Engineer: Which surface does this nanobody cover on the putative 50S ribosomal protein L7Ae from Spiroplasma?

The target is: MDEKGYNYLGLAMKARKISTGSTLLEQIKKKKVFLVLSVKTMGQTQEKRFSQKCFFYQIPYFNLLNETTLYEKLGINNIKVFGITDINLAKQIIGLITM

The starting binder is: QVQLVESGGGSVQPGESLRLSCQASGRSLRYYAMAWYRQAPGKQRELVARIALGQPIIYGDSAWGRFTISRDNTRNTVYLQMTSLNVEDTAVYYCNGLFLELDETPRLISYWGRGTQVTVSS

Backbone model:
């Protein structure tokens, strides 16, 4: 994911259009999440858990975030999975990934 | 809408190789993932391999080390290269495609091919 993608993720965070942590799986089930992004270095068990859940609920999922870039650009060091809860921001990020 | 057409199946002897192809066609294709599944007589359908954008390639236990999935984006085609085939690989092989729909809300839409028979016998 390029620099523009991380900028959109930052915008989503500032706008409080992000789901993380223990509530993310519930919000996926409630169809409040339109895109899920995870860091490349996430453990296989957790990566499989989220990819399978997203597949079941027909939500786009990408395992492509770089932890160093998250820290340097966004100050994030302990969040591995991000749910985007805004339709338009999700579309923008997906568009950049699938160009 | 989207059509998935498998080809390359057939009868071979143990130890031989086959390459399966699955070609996707349709008006507004936005690729997300393509997968091969198989179903032997009397068995449940099982994942053989999946290739997905921005995700690791996944191989099923029965395919690991012998089969390779690959994609040609210019032809909207995914391949399954099968080597060291044995009689237990006899099955109908199905192509499954997942495509992005972005018109309203982002979502994945699933399509299935009709399958291609692979038979391994001496």
């Amino acid at each position: 994911m390029d620099e523009k993608g991380y900028n959109y993720l930052g915008l989503a965070m500032k706008a409080r259009k992000i789901s993380t942590g223990s509530t993310l799986l519930e919000q996926i089930k409630k169809k409040k999440v339109f895109l899920v992004l995870s860091v490349k270095t996430m453990g296989q068990t957790q990566e499989k858990r989220f990819s399978q859940k997203c597949f079941f609920y027909q939500i786009p999922y990408f395992n492509l975030l770089n932890e160093t870039t998250l820290y340097e650009k966004l100050g994030i060091n302990n969040i591995k999975v991000f749910g985007i809860t805004d339709i338009n921001l999700a579309k923008q990020i997906i568009g950049l990934i699938t160009m | 809408q989207v059509q998935l057409v498998e080809s390359g199946g057939g009868s071979v002897q143990p130890g031989e190789s086959l390459r399966l192809s699955c070609q996707a066609s349709g008006r507004s294709l936005r690729y997300y993932a393509m997968a091969w599944y198989r179903q032997a007589p009397g068995k449940q359908r099982e994942l053989v391999a999946r290739i997905a954008l921005g995700q690791p390639i996944i191989y099923g236990d029965s395919a690991w080390g012998r089969f390779t999935i690959s994609r040609d984006n210019t032809r909207n085609t995914v391949y399954l290269q099968m080597t060291s085939l044995n009689v237990e690989d006899t099955a109908v092989y199905y192509c499954n495609g997942l495509f992005l729909e972005l018109d309203e809300t982002p979502r994945l839409i699933s399509y299935w091919g009709r399958g291609t028979q692979v038979t391994v016998s001496s």

Analyst: It covers the target strand Y61 to N63, the preceding loop, nearby F34, and the helices bearing F55 and K91. Numbering is sequential along each chain, with no antibody scheme. Every structure and binding outcome here is computed, not measured.

Engineer: Binder Y32 lies against target Y61 and F62 and hydrogen-bonds to the Y61 backbone. Would Y32F bind weaker than the start, or stronger?

Analyst: Weaker, by prediction, so it is dropped. Phenylalanine touches both rings and target F55 but loses the bond, suggesting that the hydroxyl matters.

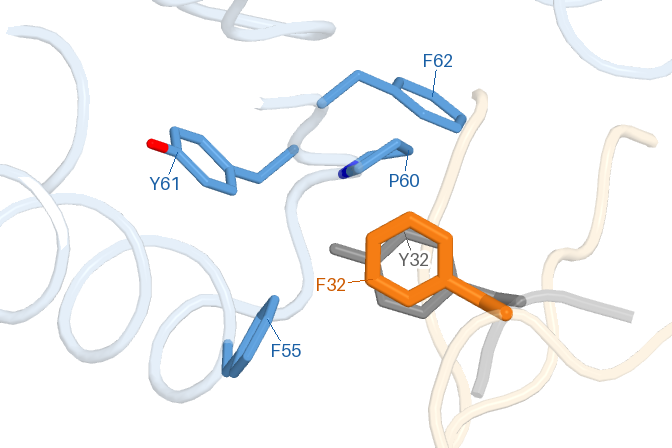
Y32F near target F55, Y61 and F62, with the old side chain gray, the new orange and target residues blue. Dashes in these pictures mark polar contacts in a single prediction; a bond that most other predictions lack is treated as absent in the text.

Engineer: Binder L98 rests on target F55. Could L98I cost some grip?

Analyst: No, the predicted grip tightens, and the swap is kept. Isoleucine touches the same ring; branching nearer the backbone may fit it better.

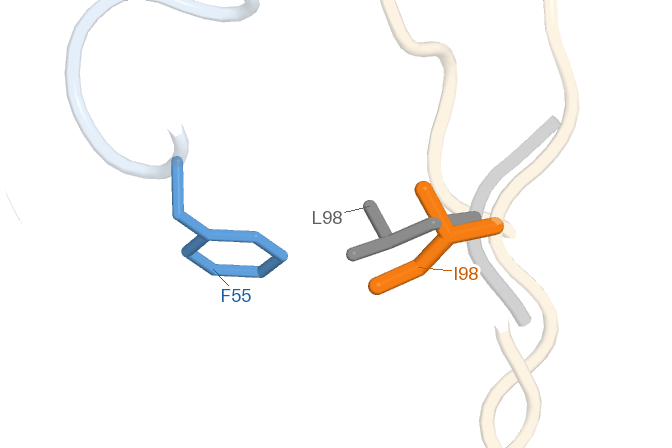
L98I beside target F55.

Engineer: Binder L100 touches target P60, and binder P106 meets target F34, P60, K91 and I94. Does L100Q with P106T hold on more tightly?

Analyst: Seemingly not; the predicted grip loosens greatly. No reliable pose emerges. Added polarity may disturb this largely nonpolar patch, but neither swap can be singled out.

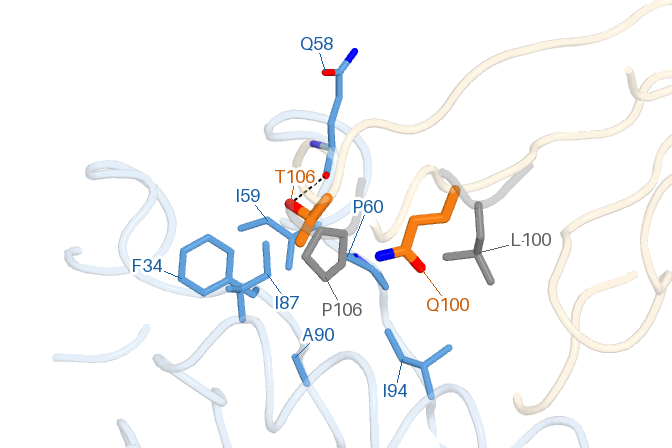
L100Q and P106T near target F34, P60 and I94.

Engineer: Binder P56 grazes target E47 and N63, while binder L102 touches target I94 and bonds through its backbone to target K91. Is the binder worse after P56G with L102V?

Analyst: Yes, it is predicted to bind worse. Glycine makes no lasting contact, and valine only brushes target K91 and I94. Shorter reach or a looser loop could be responsible.

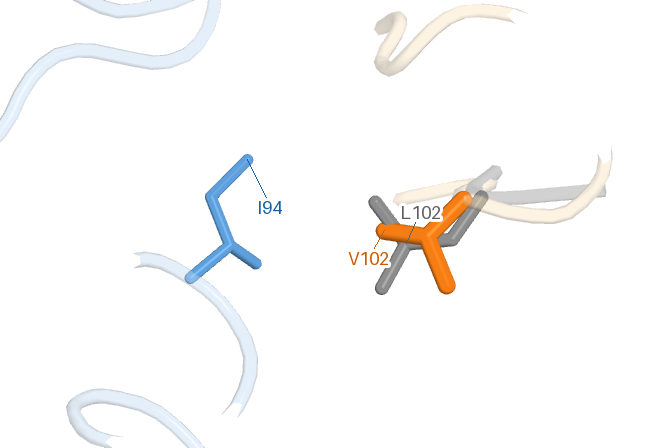
L102V beside target I94.

Engineer: Binder L108 lies along target Q58, I59 and P60, pairing backbones with Q58. Would L108K, plus P56Y at that lightly touching proline, bind weaker or stronger?

Analyst: Much weaker, the prediction says, with no dependable pose. Lysine's charge may be costly against that loop, though the bulky tyrosine could also interfere.

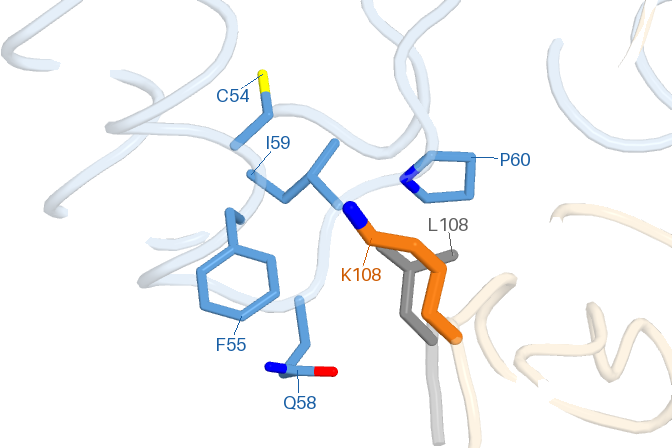
L108K near target F55, Q58, I59 and P60.

Engineer: Binder R107 skims target Q58 and P60. Could R107N cost some grip?

Analyst: Yes, the modelled grip loosens. Asparagine still skims target Q58, but binder L108 loses its backbone bond there, so this position may help align its neighbor.

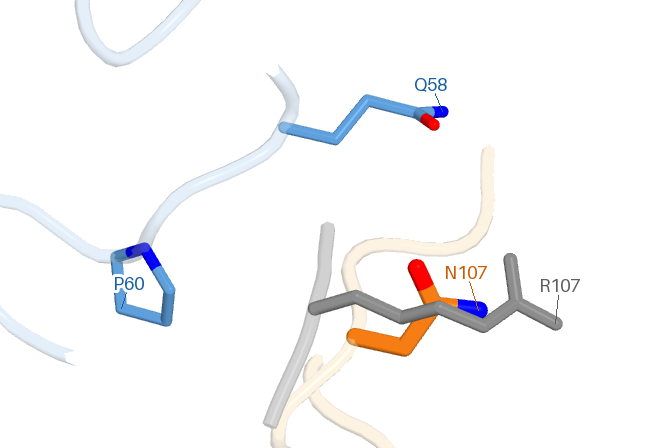
R107N near target Q58 and P60.

Engineer: In the best design so far, binder D103 only brushes target K91. Does D103N hold on more tightly?

Analyst: Seemingly not; the predicted grip stays similar, so aspartate stays. The asparagine's backbone bonds to target K91 and binder P56 settles against target E47, without evident benefit.

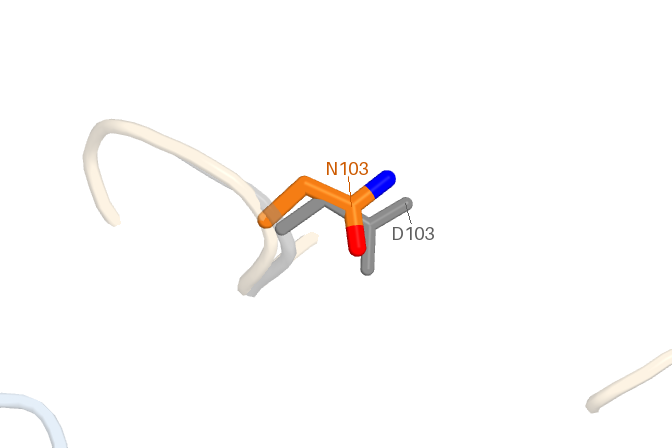
D103N, with no target residue close enough to draw.

Engineer: Binder P56 and R107 still touch the target only lightly. Is the binder worse after P56L with R107Y?

Analyst: Yes, computed binding is worse. Tyrosine leans on target Q58, while leucine finds no stable partner. Losing proline's rigidity or arginine's possible support of the loop may outweigh the added packing.

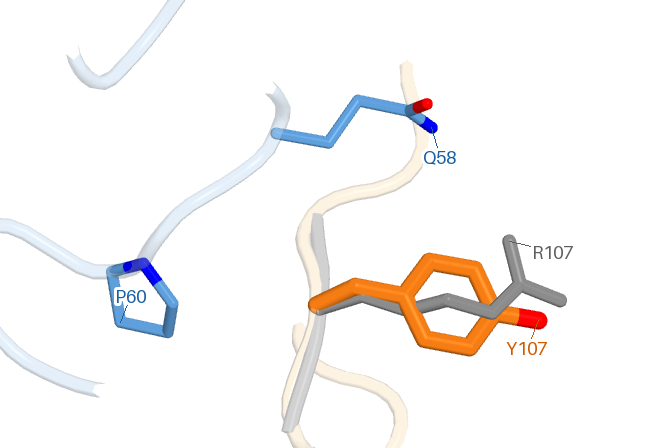
R107Y near target Q58 and P60.

Engineer: Binder F99 has no lasting target contact, and binder L108 lines the target loop from Q58 to P60. Would F99Y with L108Q bind weaker or stronger?

Analyst: Stronger, by prediction, and both carry forward. Tyrosine still lacks a steady partner. Glutamine keeps the backbone pairing, touches target F55, Q58 and I59, and bonds to the I59 backbone. Binder Y32 and R50 also gain contact with target F55. The new bond plausibly helps, though the swaps are not separated.

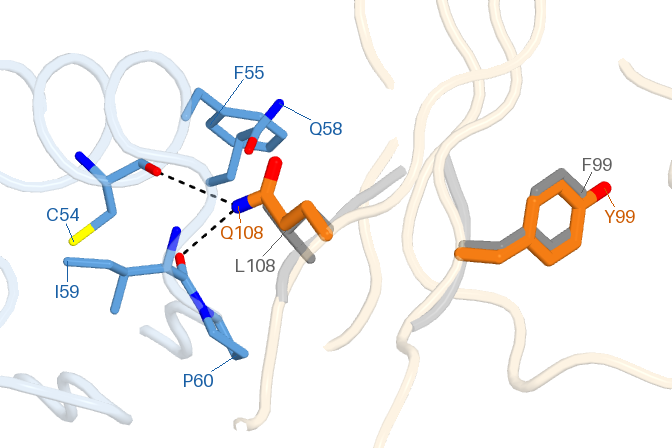
L108Q and F99Y, with target F55, Q58 and I59.

Engineer: Binder D103 now bonds through its backbone to target K91, and binder P106 nestles against target F34, K91 and I94. Could D103E with P106S cost some grip?

Analyst: Yes, the predicted grip loosens. Glutamate keeps its bond, while serine bonds to the target F34 backbone and touches target P60. Binder E104 and T105 lose their holds on target K91 and F34, so proline may have been shaping the loop.

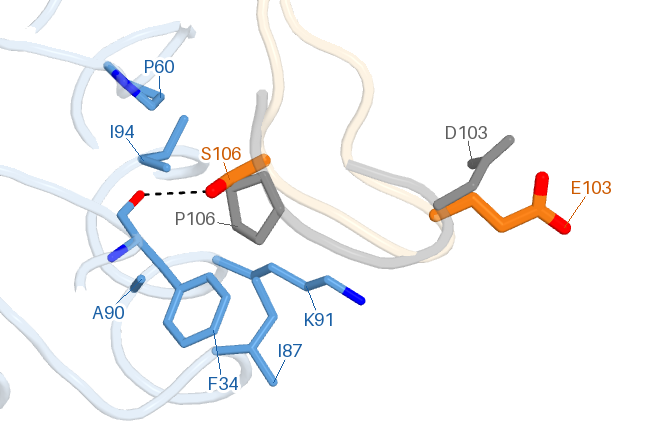
P106S and D103E near target F34, P60, K91 and I94.

Engineer: Binder A33 touches target F55, and binder P106 occupies that same patch by target F34. Does A33V with P106D hold on more tightly?

Analyst: Seemingly not; the computed grip is far looser, and no trustworthy pose emerges. A charge among nonpolar groups is a plausible cause, as is crowding by valine.

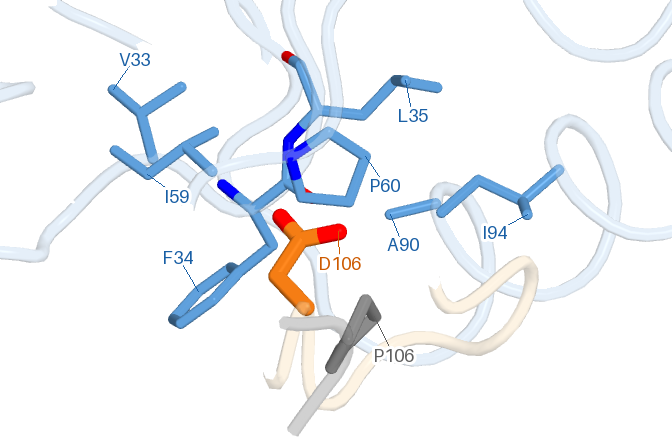
P106D laid onto the earlier design's pose, near target F34, P60 and I94.

Engineer: Binder Y32 now meets target F55, Y61 and F62, still bonding to the Y61 backbone. Is the binder worse after Y32L?

Analyst: Yes, far worse in the prediction. Leucine retains only target F62, and binder R50 and L53 lose packing too. It probably lacks the reach and hydroxyl to span this aromatic patch.

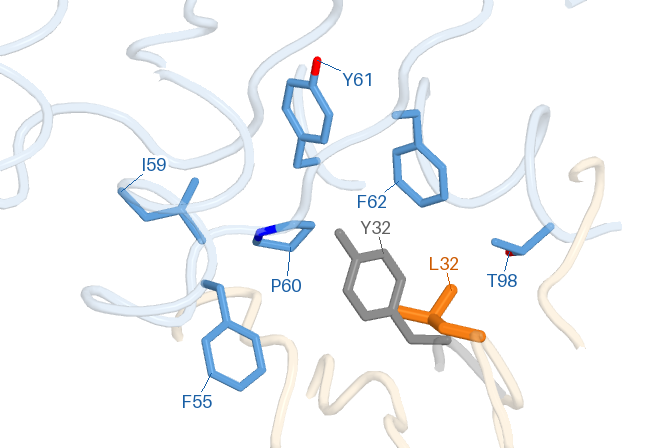
Y32L near target F55, Y61 and F62.

Engineer: Binder R50 lies against target F55. Would R50N bind weaker or stronger?

Analyst: Much weaker, as modelled. Asparagine makes no steady contact, and binder G54 loses its backbone bond with target N63. Arginine's long, positively charged side chain may suit the aromatic ring.

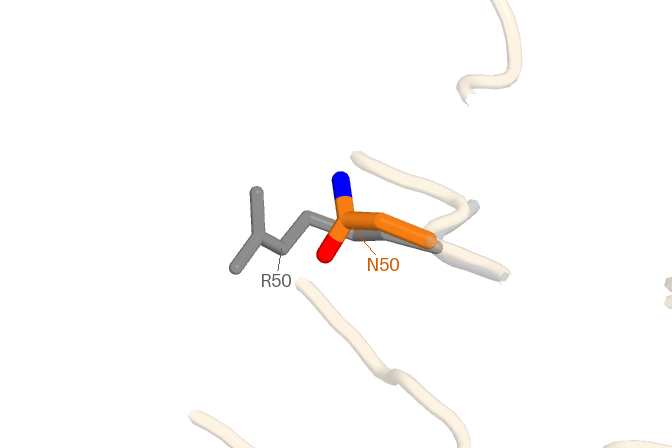
R50N, with the old binder laid onto the new pose and no target residue close enough to draw.

Engineer: Binder G54 pairs backbones with target N63, and binder I58 grazes target S51. Could G54Y with I58L cost some grip?

Analyst: No, the predicted grip tightens, and both are kept. Tyrosine preserves the pairing and covers target F62, L64 and I97, while leucine reaches target K48. Burying more nonpolar surface probably helps, though either swap could contribute.

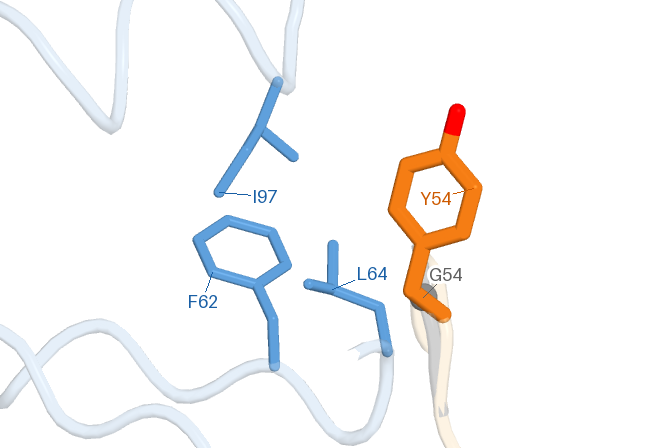
G54Y near target F62, L64 and I97.

Engineer: Binder R50 still rests on target F55. Does R50Y hold on more tightly?

Analyst: Seemingly not; the modelled grip loosens. Tyrosine finds no lasting contact, and binder Y32 and A33 come off target F55. A ring apparently cannot replace arginine's flexible reach or charge.

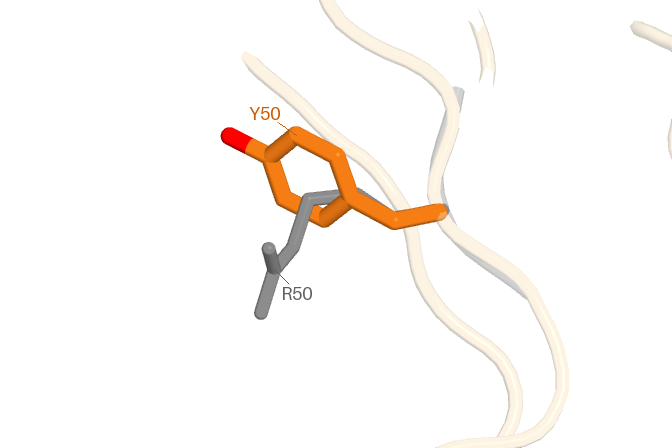
R50Y, with the old binder laid onto the new pose and no target residue near enough to show.

Engineer: Binder Y32 spans target F55, Y61 and F62, and binder Y54 covers target F62, L64 and I97. Is the binder worse after Y32H with Y54H?

Analyst: Yes, predicted binding is far worse. Binder H32 keeps only target F62, binder H54 only target L64 and I97, and both lose their bonds to the target backbone. The smaller, more polar rings may fill these sites poorly.

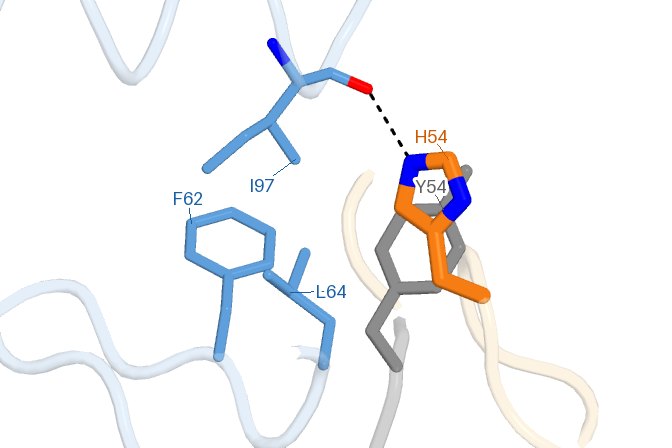
Y54H near target F62, L64 and I97.

Engineer: With binder Y32 on those same aromatic rings, would Y32I bind weaker or stronger?

Analyst: Far weaker, by prediction. Isoleucine touches only target F62, and binder A33 and R50 lose target F55. As with leucine, being nonpolar seems insufficient.

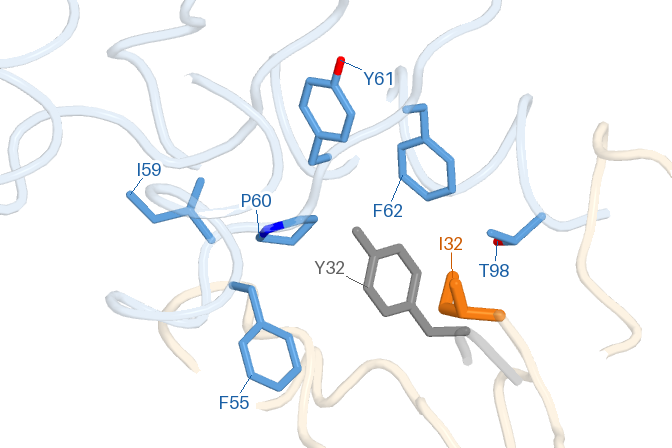
Y32I near target F55, Y61 and F62.

Engineer: Binder Q55 touches target Y61 and bonds to its backbone, while binder I98 meets target F55. Could Q55W with I98W cost some grip?

Analyst: Yes, the computed grip loosens sharply. Both tryptophans touch target F55, and binder W55 also meets target Y61 and F62, keeping the bond. But binder Y32 loses its packing against target F55 and Y61, suggesting that the added bulk displaces it.

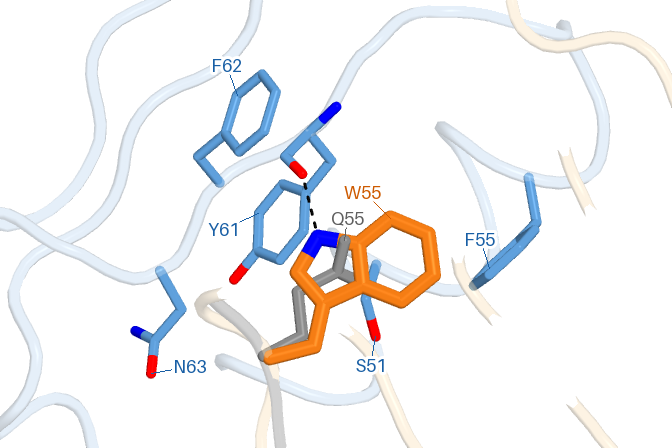
Q55W near target F55, Y61 and F62.

Engineer: Binder R50 meets target F55, and binder L102 holds target K91 and I94. Does R50E with L102Q hold on more tightly?

Analyst: Seemingly not; the predicted grip is much looser. Neither new residue keeps a stable contact, the pose shifts, and binder Y54 and Q55 lose their bonds to the target strand. Charge reversal, lost nonpolar packing or both could explain it.

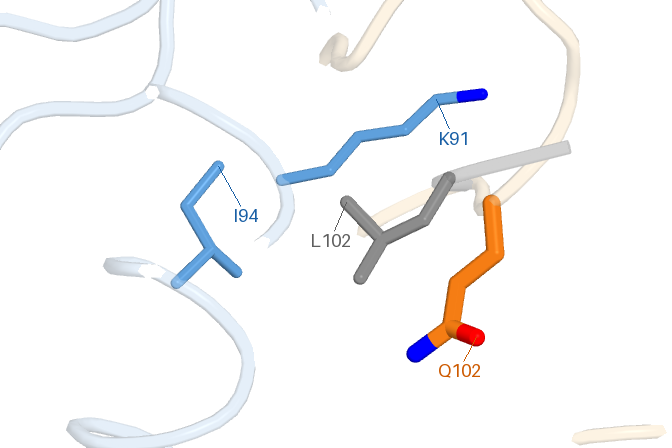
L102Q near target K91 and I94.

Engineer: Which design comes out best overall?

Analyst: The one carrying L98I, F99Y, L108Q, G54Y and I58L. It is predicted to bind far better than the start, with a confidently modelled interface.

Its sequence is: QVQLVESGGGSVQPGESLRLSCQASGRSLRYYAMAWYRQAPGKQRELVARIALYQPILYGDSAWGRFTISRDNTRNTVYLQMTSLNVEDTAVYYCNGIYLELDETPRQISYWGRGTQVTVSS

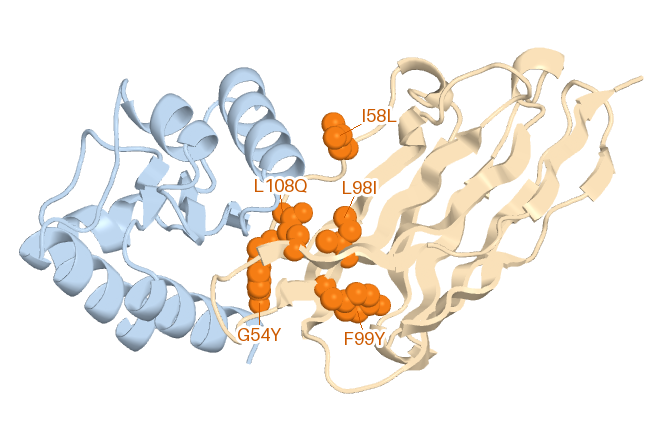
The final complex, with the target pale blue, the binder pale orange and side chains changed from the start as orange spheres.

Engineer: What does this target want from a binder?

Analyst: The predictions favor close packing around target F55, Y61 and F62, with hydrogen bonds to the nearby backbone. Single swaps support tyrosine at binder position 32, apparently for both ring and hydroxyl, arginine at 50, and isoleucine over leucine at 98.

Paired swaps give less certain support to binder Y54 over target L64 and I97, binder L58 by target K48, and neutral, hydrogen-bonding binder Q108 along the target loop. They also suggest retaining the binder's nonpolar L100, L102 and P106 around target P60, I94 and F34.

The predictions disfavor shrinking binder Y32, replacing binder R50, or shortening binder R107 to asparagine. More tentatively, they advise against replacing binder P56, putting charge at binder positions 106 or 108, and crowding the aromatic patch with tryptophans.